Designing an antibody Fv against a winged helix-turn-helix protein

Our target is a winged helix-turn-helix domain-containing protein from the TACK group of archaea: MPRFPSWYIIYQILKGENRVMTEQEIYEKARAIDPMISISDVEKALMKLELNGKIRVYEGSKKGILNVELAEGTSFLTPDEE

We start from this antibody Fv: VH: EVQLQQSGPVLVKPGASVKISCKASGYGSKLRGVHWVRQSNGKSLEWIGRIFAVDGETSYKHNFKDKASLTVDKSSSTAYMELHSLTSEDSAVYYCARQQLDYWGQGTTLTVSS VL: QAVVTQESALTTSPGETVTLTCRSSTGAVTTSNNVNWVQEKPDHLFTGLIAGTSNRVPGVPARFSGSLIGDKAALTITGAQTEDEAIYFCALLISDLLVFGGGTKLTVL

Modelled complex:
Amino acid sequence: MPRFPSWYIIYQILKGENRVMTEQEIYEKARAIDPMISISDVEKALMKLELNGKIRVYEGSKKGILNVELAEGTSFLTPDEE
Amino acid sequence: EVQLQQSGPVLVKPGASVKISCKASGYGSKLRGVHWVRQSNGKSLEWIGRIFAVDGETSYKHNFKDKASLTVDKSSSTAYMELHSLTSEDSAVYYCARQQLDYWGQGTTLTVSS
Amino acid sequence: QAVVTQESALTTSPGETVTLTCRSSTGAVTTSNNVNWVQEKPDHLFTGLIAGTSNRVPGVPARFSGSLIGDKAALTITGAQTEDEAIYFCALLISDLLVFGGGTKLTVL
């Protein structure tokens, strides 16, 4: 079974959910797809996605809890949106 | 809200090494990814490299691979850049910035003089 | 190797719309380049304006917007103000390396 990079799996989850998600929610859904994914893999994937401008990561009203959402204008939005 | 405080100016002789610190504070100050950049005599910005706090993975511009060493202390929310084998050409103002380039440190002036 | 090119200087007046551009030697600028726009004011005061091509950094005035126009990235200031006089840098992610443009000095007269 081919293994996808963790960042790809996480990005697909975010695109499919298309809402603000916590790091823990992302981790739980990612493990359902690839049980070998660790929380460190998630943290690293989020770093790469943020670096590439694909997501926004911020600490919300709850200290220590990271919120994650797709960056505005991601490829998930189609060219014919009006 | 987030503040990046860098260590103070440094005056050293050629051949020396220096270590510049960049401490994050304020709400949302957990360091995750940090870029290091320099600006020589009011010229363009030159990217040096970046580091991920989660595992310390670095990426450097080719000409800085042997010049700079980046580290992060997660417990103190402090990023460090060590510069090696300094020459007068390394005299510049050095900055740290969060990965999104949204918040920048105040800069650290490095002067290398014989 | 990659070179990112900006106008060296532009002059505008209060209330006018001005557009700064950012071009890559490697080809057309796309969202994959994760364009950032950064402002430098006197005393080496650097602040981010735009991240991820078009996402305004929280707290940045709405008159600043980022976009792609043709093969270039663009920073548009709609209704320029005198305090917008500054140097503006773009930064592109190219092959996992961050590359800064030479900066545009914007004068507001």

The site has a helical part, where target E43, K44, K48 and E50 surround the hydrophobic M47 and L51, with E23 nearby. Beside it lie strands carrying V57, E59 and L66, and a loop that includes G60 and S61. Numbering runs sequentially along each chain rather than following an antibody scheme.

In the starting design, heavy-chain R32 forms a salt bridge with target E50, heavy-chain F52 lies along the helix, and heavy-chain D55 and E57 pair with target K44. Light-chain N34 and L93 meet the end of that helix, around target L51 to G53. Every structure here is a prediction, and each verdict on binding is computed from the modelled interface rather than measured.

We begin with heavy-chain K30R in CDR-H1, and predicted binding is improved. The lysine only grazes target E43, whereas the arginine forms salt bridges with target E23 and E43 and rests against L66. Heavy-chain V54 also picks up a contact with target S40. The charge is the same, so the gain probably comes from arginine's longer reach and broad guanidinium group, which can span neighboring carboxylates. This mutant becomes the current lead.

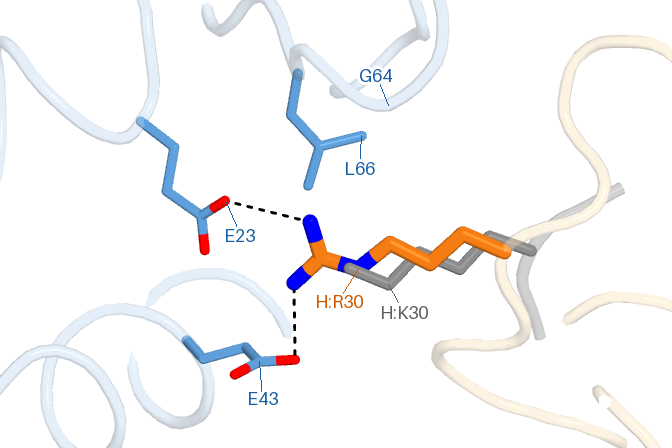
Heavy-chain K30R is shown with the old side chain in gray, the new one in orange, and target E23, E43, G64 and L66 in blue. Here and below, any dashes link polar atoms that lie close in one sampled model; only those that persist from model to model count as bonds in the text.

Next we combine heavy-chain R30D with heavy-chain F52D in CDR-H2. This mutant ranks far lower. In the current lead, R30 pairs with target E23 and E43, and F52 covers target K44 and M47. The mutant cannot be placed reliably on the target, so we have no new contacts to read. An aspartate facing glutamates and a charge in place of a packed ring are both plausible liabilities, but we cannot divide the blame.

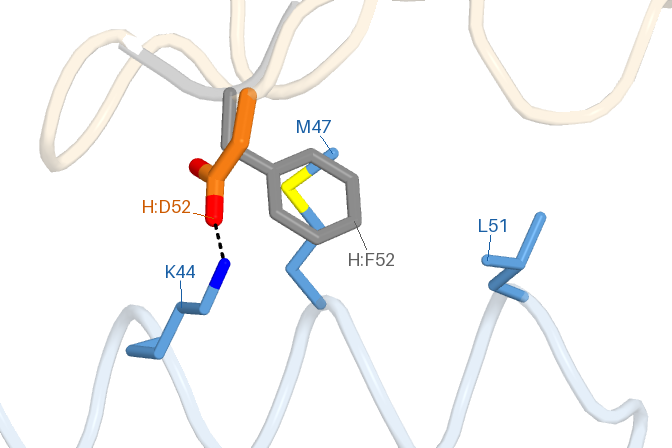
Heavy-chain F52D is shown with target K44, M47 and L51.

With heavy-chain Y27S in CDR-H1, predicted binding is essentially unchanged. The tyrosine leans on target E59 and hydrogen bonds to the backbone of G60, while the serine hardly reaches E59. Those tyrosine contacts look useful, yet they appear to contribute little. The current lead keeps Y27.

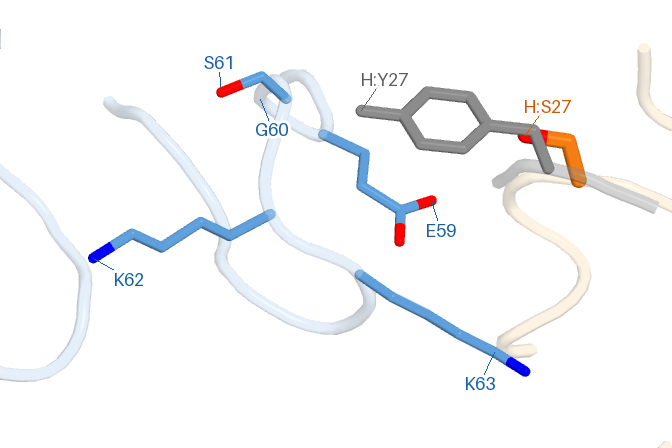
Heavy-chain Y27S appears beside target E59, G60, S61, K62 and K63.

Heavy-chain G33L, also in CDR-H1, is predicted to boost binding. Glycine has no side chain and only skims target M47, but leucine packs against both M47 and L51. Its neighbors adjust: heavy-chain F52 reaches target L51, and heavy-chain K74 forms a salt bridge with target E43. Heavy-chain Q99 now rests on target M47, giving up its hydrogen bond to that residue's backbone and its contact with L51. The likely benefit is that leucine fills a space over the hydrophobic center of the site. We carry L33 forward along with R30.

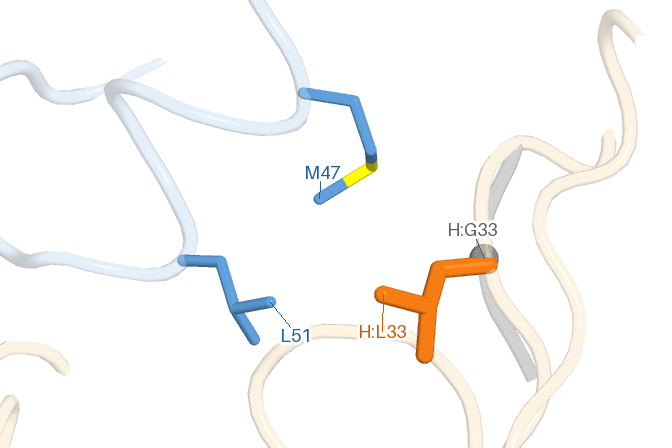
Heavy-chain G33L is drawn with target M47 and L51.

Now take heavy-chain F52Y together with light-chain L93I in CDR-L3. This mutant is expected to be a weaker binder. The tyrosine keeps contact with target K44 and M47 but loses K48 and L51, and the isoleucine keeps target L51 but loses N52. Light-chain N34 gains a hydrogen bond to the backbone of target E50, evidently too little to compensate. Both substitutions are conservative, yet packing thins at both positions, so either could be responsible. Neither is kept.

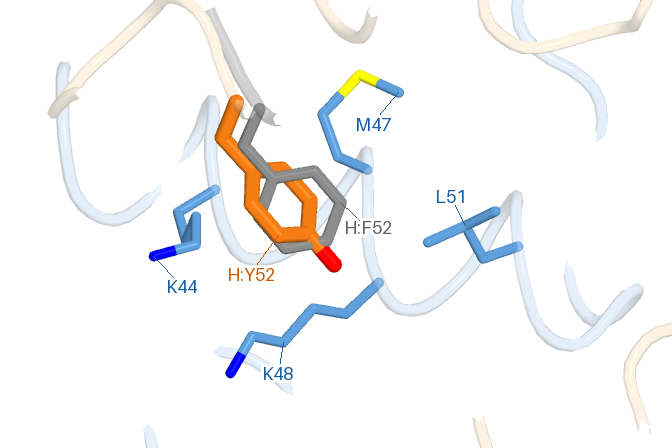
Heavy-chain F52Y is shown among target K44, M47, K48 and L51.

Pairing heavy-chain Y27D with heavy-chain E57D in CDR-H2 gives a mutant that ranks about level with the current lead. At position 27, the aspartate gives up the tyrosine's packing on target E59 and its hydrogen bonds to the backbone of E59 and G60. At position 57, the shorter acid preserves the salt bridge with target K44 and also lies against that lysine. Position 27 again seems to matter little, while 57 appears to accept either acid. The current lead stands.

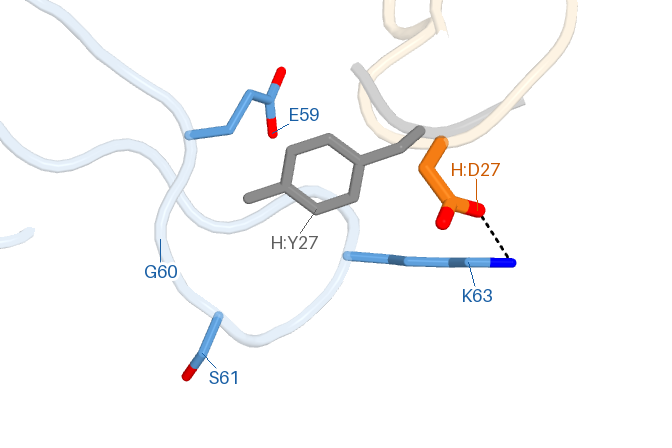
Heavy-chain Y27D appears with target E59, G60, S61 and K63.

Heavy-chain E57L is computed to be strongly unfavorable. The glutamate's salt bridge with target K44 disappears, and the leucine finds no lasting contact of its own. Heavy-chain F52 also loses its packing against K44. Since aspartate is tolerated here, we can infer that the negative charge is what counts, perhaps partly because it holds the lysine against the aromatic ring. We keep E57.

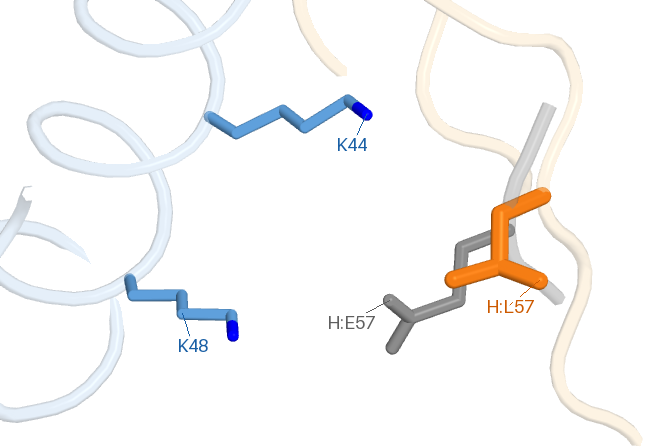
Heavy-chain E57L is drawn with target K44 and K48.

Back in CDR-H1, we try heavy-chain R32V, and predicted binding is sharply reduced. The arginine lies across target M47, V57 and L66 and forms a salt bridge with E50, whereas valine reaches only M47. The losses spread: heavy-chain R30 leaves target L66, heavy-chain L33 leaves target M47, and heavy-chain F52 leaves target L51. A new hydrogen bond from light-chain N34 to the backbone of target E50 does not make up for this. Arginine seems to suit the spot because it offers both a long surface for packing and a charged tip, and it stays.

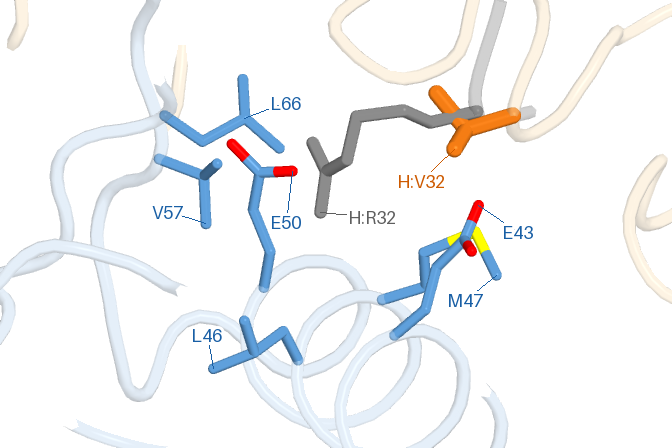
Heavy-chain R32V is shown with target E43, L46, M47, E50, V57 and L66.

The heavy-chain R30F mutant is expected to be a much weaker binder. Phenylalanine cannot replace the salt bridges with target E23 and E43, and it does not even keep the packing on L66. Nearby, heavy-chain Y27 and G28 lose contacts with target E59 and G60. Set beside lysine and arginine, this suggests that bulk is not enough, and that the position needs a positive charge able to reach the acids. R30 remains.

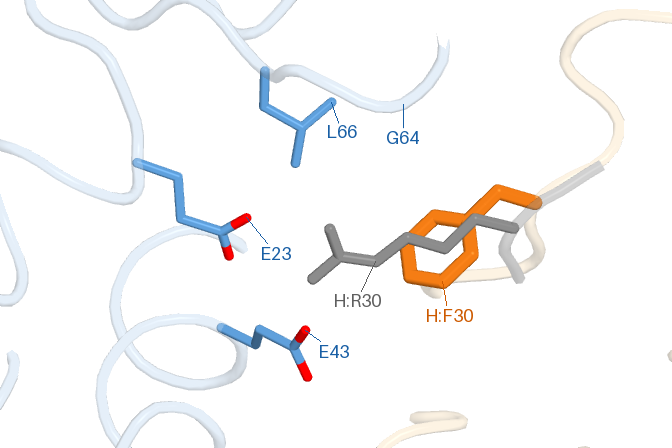
Heavy-chain R30F appears with target E23, E43, G64 and L66.

We move to heavy-chain Q99F in CDR-H3, combined with light-chain T31S in CDR-L1. Together they are predicted to diminish binding. The glutamine contacts target M47, and the phenylalanine extends that to E50 and L51. The serine, like the threonine before it, only brushes the target around N52 and G53. Meanwhile heavy-chain L33 loses target L51, and heavy-chain Y27 and G28 lose contacts with target E59. The ring may be competing with L33 for the same surface, although this pair cannot isolate the effect. We take neither forward.

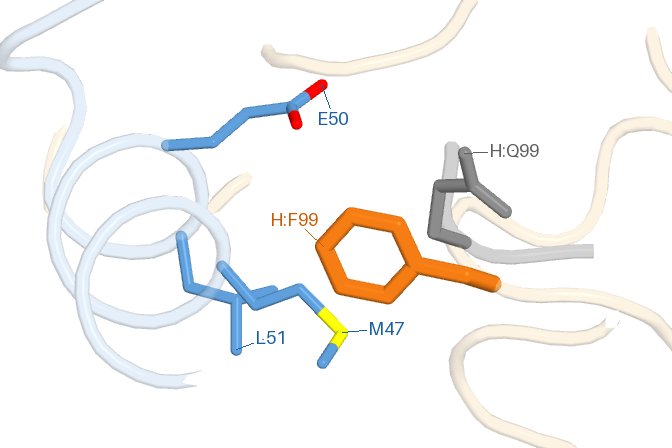
Heavy-chain Q99F is drawn with target M47, E50 and L51.

Heavy-chain G28R in CDR-H1 comes with heavy-chain A53P in CDR-H2, and the mutant ranks higher. The glycine's backbone hydrogen bond to target E59 gives way to an arginine side chain lying against that glutamate. Neither alanine nor proline at 53 makes a persistent target contact. Elsewhere, heavy-chain R50 gains packing on target L51 and heavy-chain E57 on target K44, while heavy-chain F52 loses L51 and heavy-chain Y27 loses contacts with target E59 and G60.

A positive charge near target E59 may help, though no salt bridge is modelled, and proline may steady CDR-H2. We cannot credit either substitution alone, and both enter the current lead.

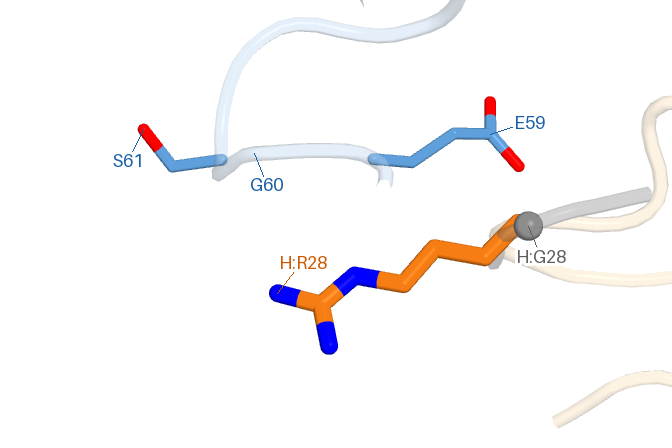
Heavy-chain G28R is shown beside target E59, G60 and S61.

On this background, heavy-chain Q99F by itself is computed to be unfavorable. Again the ring touches target M47, E50 and L51, where glutamine touches only M47. But the Fv shifts on the target, heavy-chain L33 and R50 both lose target L51, and heavy-chain F52 loses target K48. This time the cost belongs to the phenylalanine, which seems to win its own contacts by displacing its neighbors. Q99 stays.

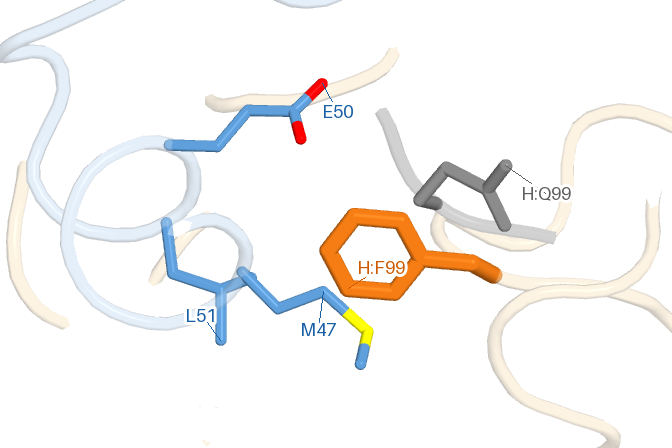
Heavy-chain Q99F appears next to target M47, E50 and L51.

Heavy-chain F52Y, now on its own, leaves predicted binding about where it was. Tyrosine and phenylalanine both lie against target K44, M47 and K48, so the extra hydroxyl appears to be tolerated without adding anything. That casts suspicion on light-chain L93I in the earlier pair, but it is not proof, because the background has changed and F52 has already lost its contact with target L51. The current lead retains F52.

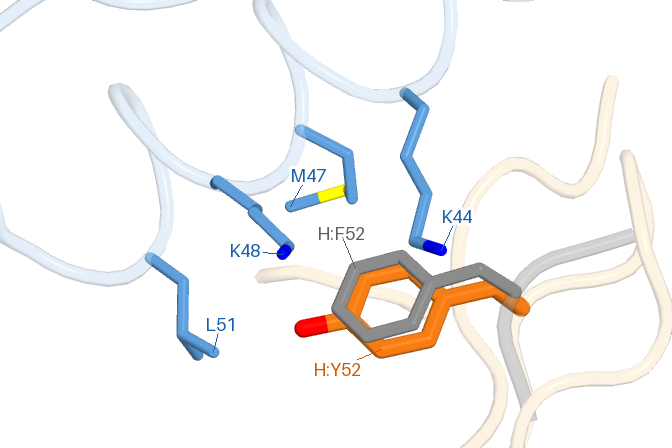
Heavy-chain F52Y is drawn with target K44, M47, K48 and L51.

Combining heavy-chain Y27S with light-chain L98T in CDR-L3 is computed to be roughly neutral. By now the tyrosine only skirts target G60 and S61, and the serine makes just a glancing contact with target K63. Light-chain position 98 has no consistent contact as either leucine or threonine. There seems to be little at either position to lose, and we adopt neither substitution.

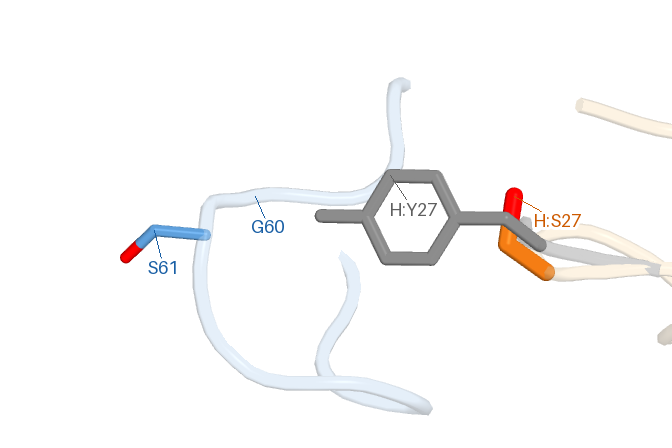
Heavy-chain Y27S is shown with target G60 and S61.

Heavy-chain Y27S alone also ranks about the same as the current lead. The tyrosine's faint contact with target G60 and S61 goes, and the serine settles on no partner. Heavy-chain R30 loses a hydrogen bond to the backbone of target G64, with no evident cost. Y27 is left in place.

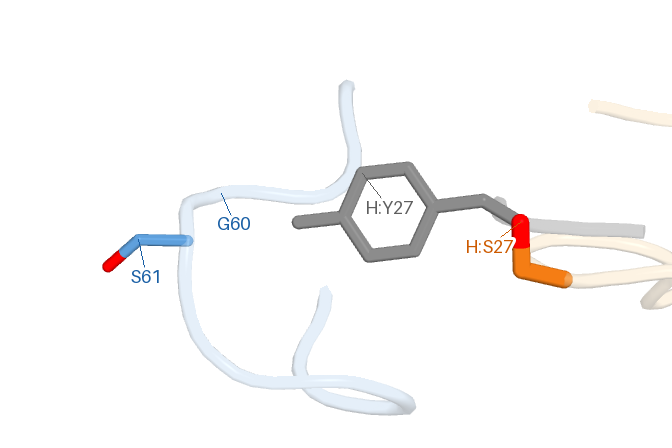
Heavy-chain Y27S appears near target G60 and S61.

The best design overall therefore carries heavy-chain G28R, K30R, G33L and A53P, with the light chain unchanged, and it is expected to be a much stronger binder than the starting Fv. Its interface is modelled with confidence. The heavy chain covers the helical face and adjoining strands, while light-chain S32 and N55 hydrogen bond to target K54 and R56, respectively, and light-chain N34 and L93 gather around target L51.

Here is its sequence: VH: EVQLQQSGPVLVKPGASVKISCKASGYRSRLRLVHWVRQSNGKSLEWIGRIFPVDGETSYKHNFKDKASLTVDKSSSTAYMELHSLTSEDSAVYYCARQQLDYWGQGTTLTVSS VL: QAVVTQESALTTSPGETVTLTCRSSTGAVTTSNNVNWVQEKPDHLFTGLIAGTSNRVPGVPARFSGSLIGDKAALTITGAQTEDEAIYFCALLISDLLVFGGGTKLTVL

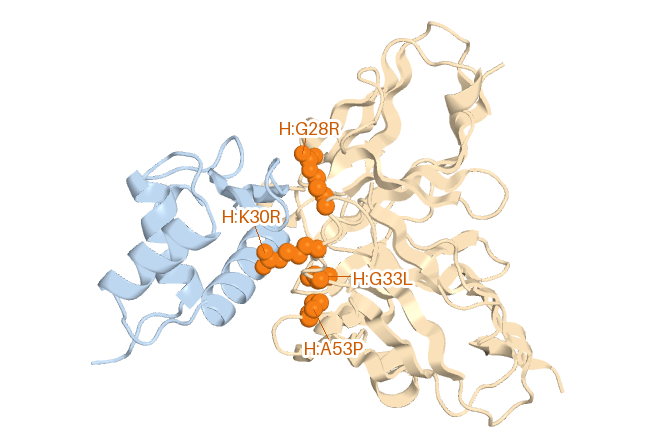
The whole final complex is shown with the target in pale blue, the binder in pale orange, and the side chains that differ from the start as orange spheres.

So what does this target want from a binder? The predictions favor hydrophobic cover over target M47 and L51, surrounded by matched charges. In CDR-H1, that means arginine at heavy-chain 30 for target E23 and E43, arginine at heavy-chain 32 for target E50 and the nonpolar surface beside it, and leucine at heavy-chain 33 for the hydrophobic center. In CDR-H2, they favor an acid at heavy-chain 57 facing target K44, and an aromatic ring at heavy-chain 52, where phenylalanine and tyrosine both serve in the final background. Arginine at heavy-chain 28 and proline at 53 are favored as a pair, while heavy-chain 27 tolerates the smaller polar residues tried.

The predictions disfavor trading the charged residues at heavy-chain 30, 32 or 57 for hydrophobic ones, placing aspartates at heavy-chain 30 and 52 together, and crowding the center with phenylalanine at heavy-chain 99. Light-chain 93 is most safely left as leucine. When a new side chain gains contacts on this surface, check what its neighbors give up to make room for it.